Mutating a minibinder against ribonuclease H

The target was ribonuclease H from Pseudomonadaceae.

Target sequence: MNAYTIYTDGACHNNGKPNARAGWGAVLTNPQGDTLEIAGPVPEGQPQTNGRAELMAVVEALERCTQAAPITLNTDSAYIAKAFQSWLAIWKAKGWRKADKKPPEHVDLWQRIDQLLQGKEVTAYWVKAHSGIPRNEQADALATLGAGGNVVKKRCNLQV

Starting binder: DVAARLLRVIRDPEVRRLIRELAREPDEERFDELLERIVDEGFEAQQRARLTEEGVEERRRAAQ

This is the structural model for those sequences.
Amino acid sequence: MNAYTIYTDGACHNNGKPNARAGWGAVLTNPQGDTLEIAGPVPEGQPQTNGRAELMAVVEALERCTQAAPITLNTDSAYIAKAFQSWLAIWKAKGWRKADKKPPEHVDLWQRIDQLLQGKEVTAYWVKAHSGIPRNEQADALATLGAGGNVVKKRCNLQV
Amino acid sequence: DVAARLLRVIRDPEVRRLIRELAREPDEERFDELLERIVDEGFEAQQRARLTEEGVEERRRAAQ
């Protein structure tokens, strides 16, 4: 393999409540076939929402793609997939303003993603959540651990 | 320029035709409506392309 493959997801305990806690998770396979599993909480003081967690998972995964290789990102968020394909280009051209003149939600994370995309070839695909895709379900489980306050960084080499 | 940036990222020929129409749309409201259409059709085109590739791979595996 000569490409990164990434699955990302977010989770949020008690979503919509004052005690909501969000976490992010990602599974990366590097060009050599080695797997990295990562997870963590959305930091205190940041919005504790599923949407923010999903974007943090993308940021954290892209930060670890340090080799010059194409990246395939798989997300169960149609919004993120559409953003990578289209909305990012539109927002950049329009000075980070939507049609209603407001910035996109979580614009700080989108601007960080844009920085991380410089010099990278990234294609984002939508995958259906809870549909039996093992790596997506693994990313979901990691995100749930992150929402519980756990930090995960686990490497698995190509060897079984 | 919105159209130029979109043409660098979108490959589907039919969606690219819509982007070229976008570049010539002078009305702001119609421009925004066409943008939304381009985003949705681009997403659908990408999903179709991926599913086609997966179907070819599945048939190849089944033939083994």

None of these binders was made or tested, so every structure and binding effect below is a prediction.

Round 1 mutated the binder's third helix with E28R, and the variant was predicted to bind more weakly than the starting design. E28 had formed a salt bridge with the target's K101. Arginine put a positive charge in its place, plausibly turning attraction into repulsion, although the variant had no reliable bound pose in which to check this. The starting design remained the template, the best design so far and the base for the next mutation.

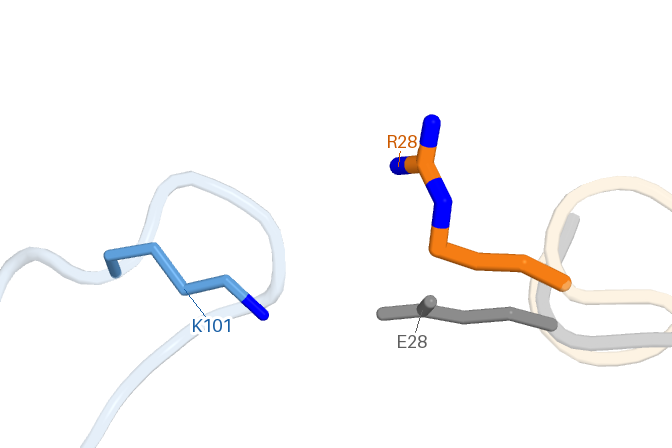
E28R beside the target's K101, with the variant laid onto the earlier pose, the old side chain in gray, the new one in orange and target residues in blue. Throughout, dashed lines are the polar contacts of just the one model drawn; the discussion ignores those that don't recur across predictions.

Round 2 tried G42A, also in helix 3, and predicted binding became much tighter. The backbone of G42 had hydrogen bonded to the target's Q85, whereas alanine only grazed that residue, and the binder's V39 lost its contact with the target's S86. Those changes do not explain the gain. Alanine favors a helix far more than glycine does, so it may have steadied this stretch of the binding surface. G42A was carried forward into the template.

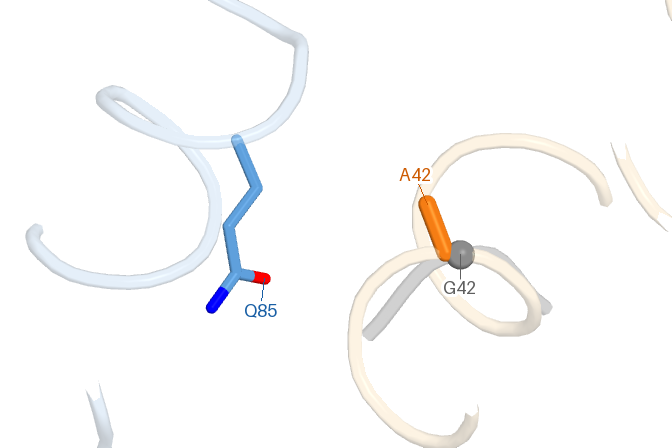
G42A and the target's Q85.

For R5Y in round 3, the model gave severely impaired binding. In helix 1, R5 had lain against the target's A89, K92 and A93, despite sharing a positive charge with K92. Tyrosine removed that repulsion but reached only A93. Elsewhere, the binder's V39 regained the target's S86 and its Q46 hydrogen bonded to the target's Q85, while its Q47 lost a hydrogen bond to the backbone of the target's W126. Arginine's long, flexible chain seemed to suit this helical surface better than a rigid ring, and R5 stayed.

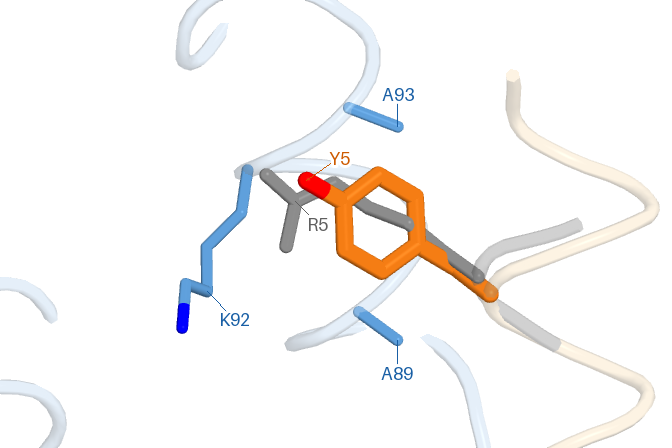
R5Y with the target's A89, K92 and A93.

With E36Q in round 4, the binder was expected to grip about as tightly as the template. Glutamate and glutamine both rested against the target's W87 from helix 3. They are nearly the same shape, which suggested that this contact did not depend on the charge. The template kept E36.

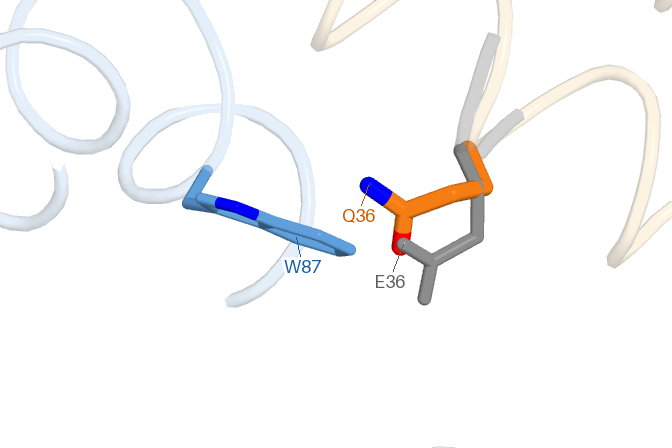
E36Q against the target's W87.

The E53Q variant of round 5 came out on par with the template in predicted binding. E53, far along helix 3, had no lasting contact with the target, and glutamine merely brushed the target's Y125. There was apparently little to win or lose by removing this charge, and the mutation was not kept.

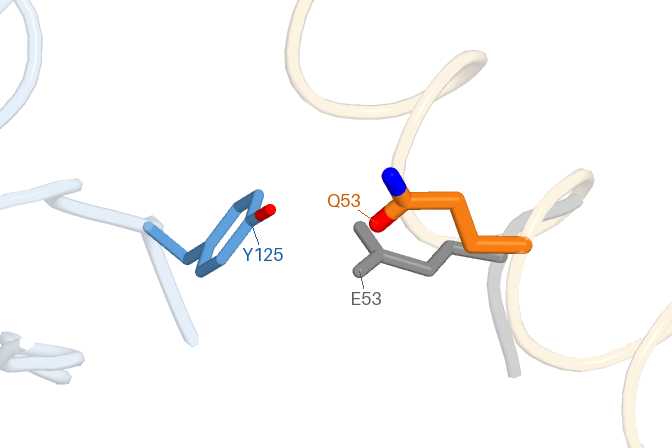
E53Q near the target's Y125.

Round 6 brought L6V, and the modelled binding was far looser. Leucine had extended from helix 1 to the target's S86 and I90. Valine is also hydrophobic, but it is shorter and less comfortable in a helix, so it may have been unable to reach that patch. The model found no dependable pose for the variant, and L6 was retained.

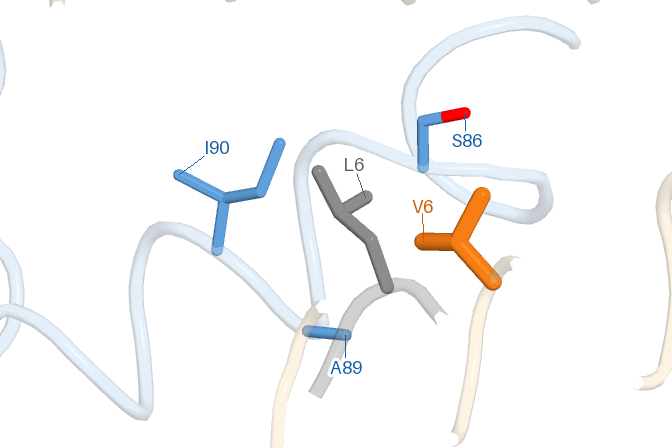
L6V with the target's S86, A89 and I90.

The prediction for E36D in round 7 was impaired binding. The binder adopted a different pose, in which residue 36 left the target's W87 for its W91, K98, P104 and E105, forming a salt bridge with K98 and a hydrogen bond to the backbone of E105. These contacts belonged to another arrangement and were no sign of a better fit. Since glutamine had been tolerated and aspartate is a carbon shorter, length probably mattered more than charge here. The template was unchanged.

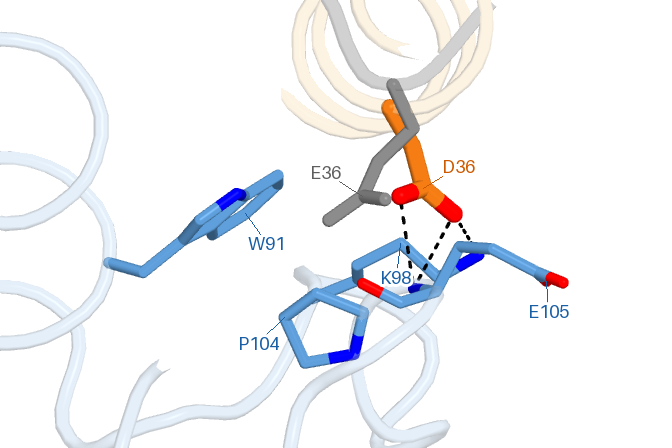
E36D with the target's W91, K98, P104 and E105, with the old binder laid onto the new pose.

Once E53W was made in round 8, the predicted grip stayed about where it had been. Tryptophan offers a large surface for burial, but like the glutamate it replaced, it found no stable partner on the target. The position appeared to lie beyond the useful interface, so E53 remained.

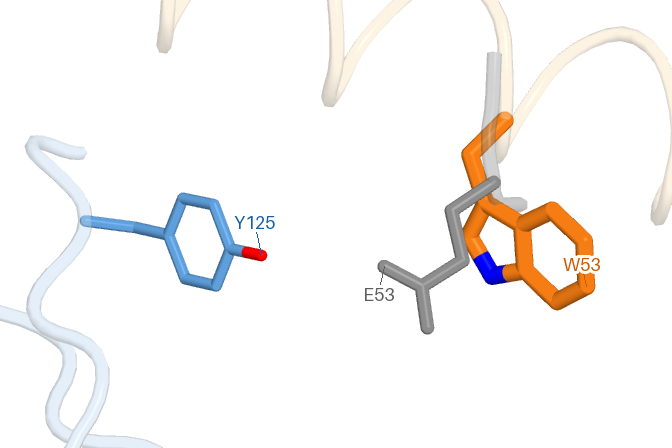
E53W and the target's Y125.

Round 9's Q46F variant was predicted to bind about as well as the template. From helix 3, Q46 had leaned on the target's Q85 and Y125, which belong to a helix and a strand respectively. Phenylalanine kept both and also reached the target's T123. The site had room for a ring, but the extra contact brought no evident benefit, and the mutation was dropped.

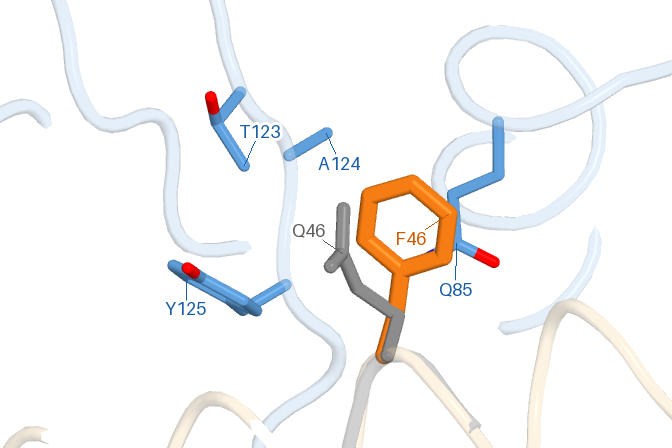
Q46F among the target's Q85, T123, A124 and Y125.

In round 10 came L6F, with much looser predicted binding. Phenylalanine met the target's S86 and I90 just as leucine had, but the contacts around it changed. The binder's D32, L35 and V39 picked up the target's A99, W87 and S86 respectively. Meanwhile, the binder's V2 came away from the target's A93 and K94, and its R5 no longer held its charge near the target's K92. The larger ring may have propped the start of helix 1 off the surface. With valine also faring badly, leucine looked like a close fit, and it stayed.

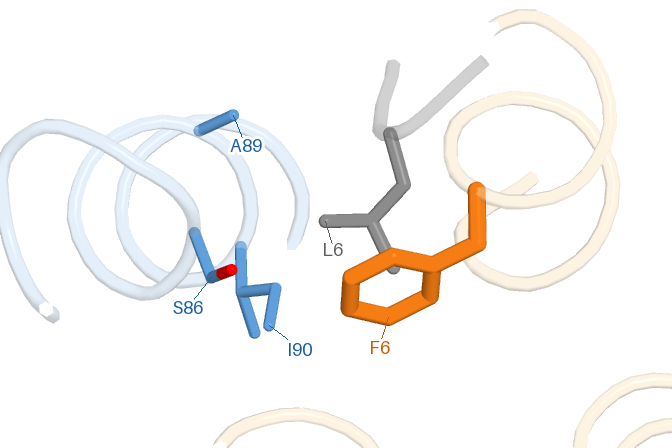
L6F with the target's S86, A89 and I90.

For Q46T in round 11, the model returned improved binding. Threonine sat against the target's Q85 and Y125, the same partners glutamine had, so the contacts alone did not account for the difference. One possibility is that a compact side chain filled the space while giving up less freedom of movement. Q46T joined G42A in the template.

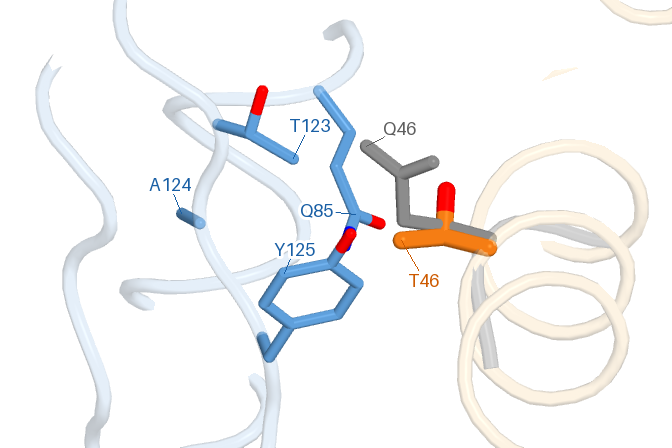
Q46T among the target's Q85, T123, A124 and Y125.

With F43L in round 12, the binder was expected to grip far more loosely. F43, on helix 3, had nestled among the target's A78, A81, K82 and W126, where a helix meets a strand. The small alanines leave room for a ring, and the tryptophan and the lysine's carbon chain offer nonpolar walls. Leucine probably could not fill that space in the same way, though no trustworthy pose emerged to show it. F43 was kept.

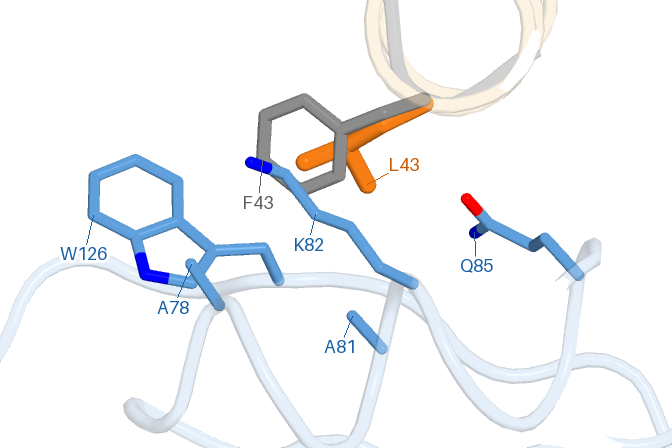
F43L with the target's A78, A81, K82, Q85 and W126.

The V9E variant of round 13 was predicted to bind more weakly than the template. Both valine and glutamate at this helix 1 position made only glancing contact with the target's Q85 and A89, which left the loss unexplained. A charge may have been costly in a partly sheltered spot, or valine may have helped the binder's own helices pack. The template retained V9.

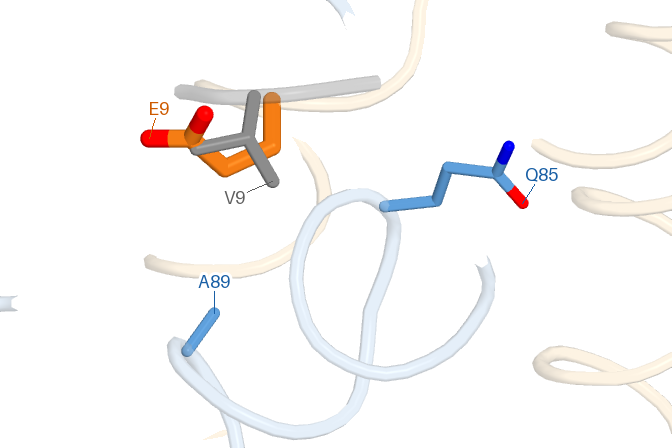
V9E near the target's Q85 and A89.

Round 14 tested T46K, and the computed binding was far looser. Threonine's contacts with the target's Q85 and Y125 gave way to salt bridges between the lysine and the target's D9, E54 and D76, and the pose shifted. That acidic cluster may have drawn the positive charge away from the original site. Uncharged residues of quite different sizes had all been accommodated at position 46, so charge was the likelier problem. T46 stayed.

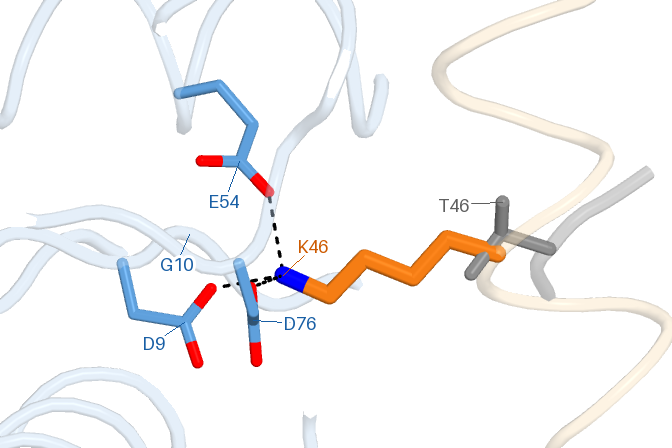
T46K with the target's D9, G10, E54 and D76, with the old binder laid onto the new pose.

The model's result for V39Y in round 15 was greatly impaired binding. V39 had tucked in from helix 3 against the target's K82 and W87. Tyrosine is much larger and presumably could not fit without pushing the proteins apart. That remained an inference, since the variant did not settle into a credible pose, and it was discarded.

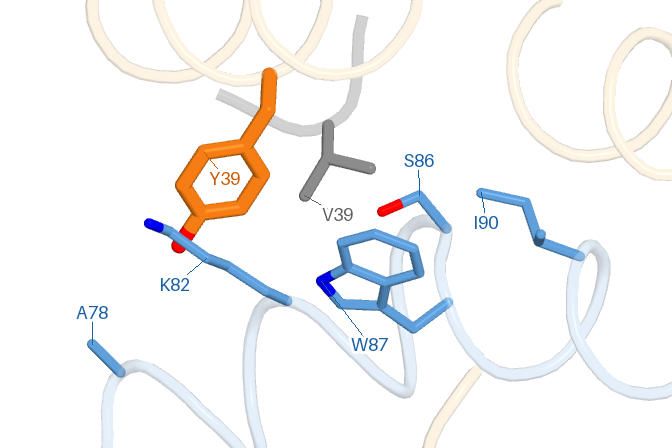
V39Y with the target's A78, K82, S86, W87 and I90, with the variant laid onto the earlier pose.

After F31A in round 16, the expected grip was about as tight as the template's. F31, early in helix 3, had only skimmed the target's K94, and alanine made no regular contact. Unlike the ring at position 43, this one seemed to contribute little to the interface. Removing it offered no advantage either, so F31 remained.

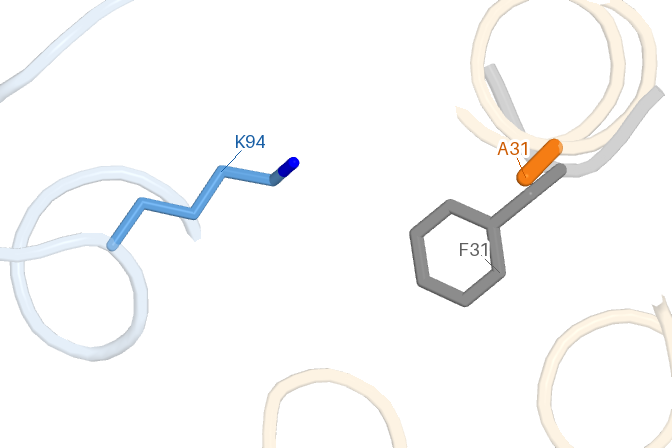
F31A and the target's K94.

Round 17 returned to L6V, now on the template carrying T46, and the variant was again predicted to bind far more weakly. This time there was a pose to inspect, in which valine had lost leucine's hold on the target's S86 and I90. The binder's V2 also left the target's A93, and its R5 stopped packing against the target's K92. Salt bridges appeared from the binder's E28 and D32 to the target's K101 and K94 respectively, and D32 touched the target's A99. These apparently could not make up for a loosened helix 1, and L6 stayed.

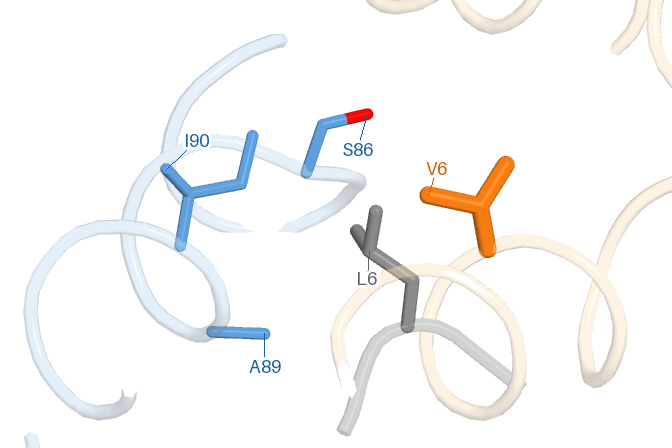
L6V with the target's S86, A89 and I90.

Round 18 revisited E53Q on the same template, and predicted binding was essentially unchanged. Here it was the glutamate that brushed the target's Y125 and the glutamine that had no consistent contact, the reverse of round 5. So faint a contact seemed incidental, and E53 was left in place.

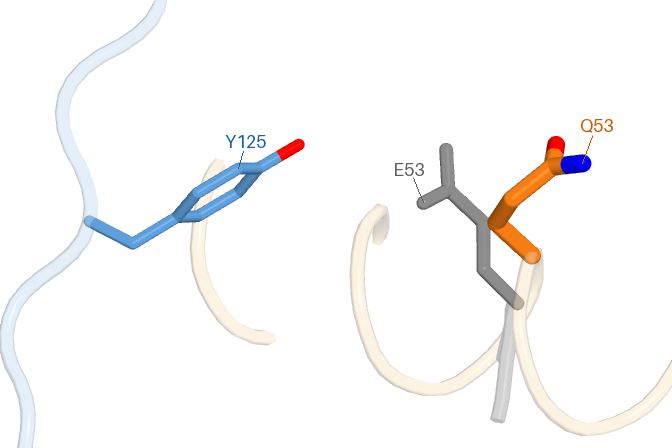
E53Q near the target's Y125.

For Q47K in round 19, the model showed binding much like the template's. Q47, on helix 3, had both packed against the target's W126 and hydrogen bonded to its backbone. Lysine kept the packing and lost the hydrogen bond, suggesting that a long side chain against the tryptophan was enough. The mutation was not adopted.

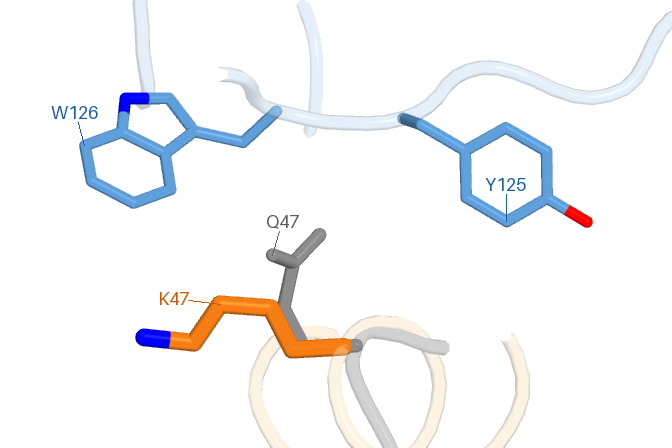
Q47K beside the target's Y125 and W126.

The best design overall carried G42A and Q46T. It was predicted to bind far better than the starting design, and its interface was modelled with confidence.

Final binder: DVAARLLRVIRDPEVRRLIRELAREPDEERFDELLERIVDEAFEATQRARLTEEGVEERRRAAQ

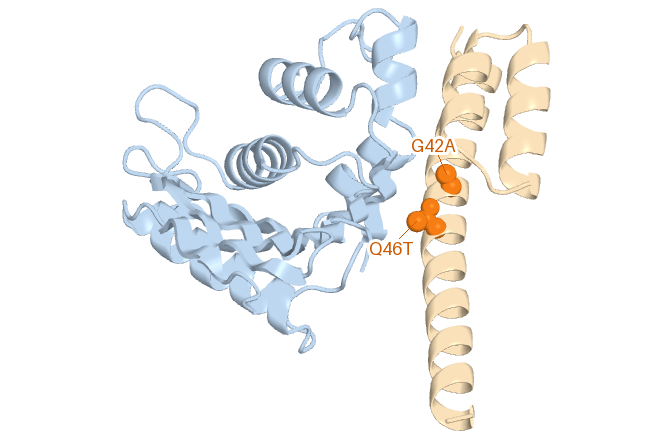
The whole final complex, with the target in pale blue, the binder in pale orange and the side chains that differ from the start as orange spheres.

On this target, the predictions favored closely fitted nonpolar side chains at the center of the interface. The binder did best with phenylalanine at 43 among the target's A78, A81, K82 and W126, a small valine at 39 against K82 and W87, and leucine at 6 against S86 and I90. Each size change tried at these positions was costly. Along helix 3, the predictions preferred alanine to glycine at 42 and a compact, uncharged threonine at 46, against the target's Q85 and Y125.

Around that center, they favored arginine at binder position 5 over the target's A89, K92 and A93, valine at 9, and a side chain of glutamate's or glutamine's length at 36 against the target's W87. Positions 31, 47 and 53 tolerated what was tried. Other contacts persisted but were never probed: the binder's V2 on the target's A93 and K94, L35 on I90, D40 in a salt bridge with K82, and R50 hydrogen bonded to N74 and resting on Y125.

The predictions argued against a negative charge at binder position 9 and a positive one at 28 or 46, even though the salt bridge from E28 was not a fixture of the final interface. They also gave no reason to chase extra contacts, since new salt bridges came with weaker predicted binding whenever the original packing was lost.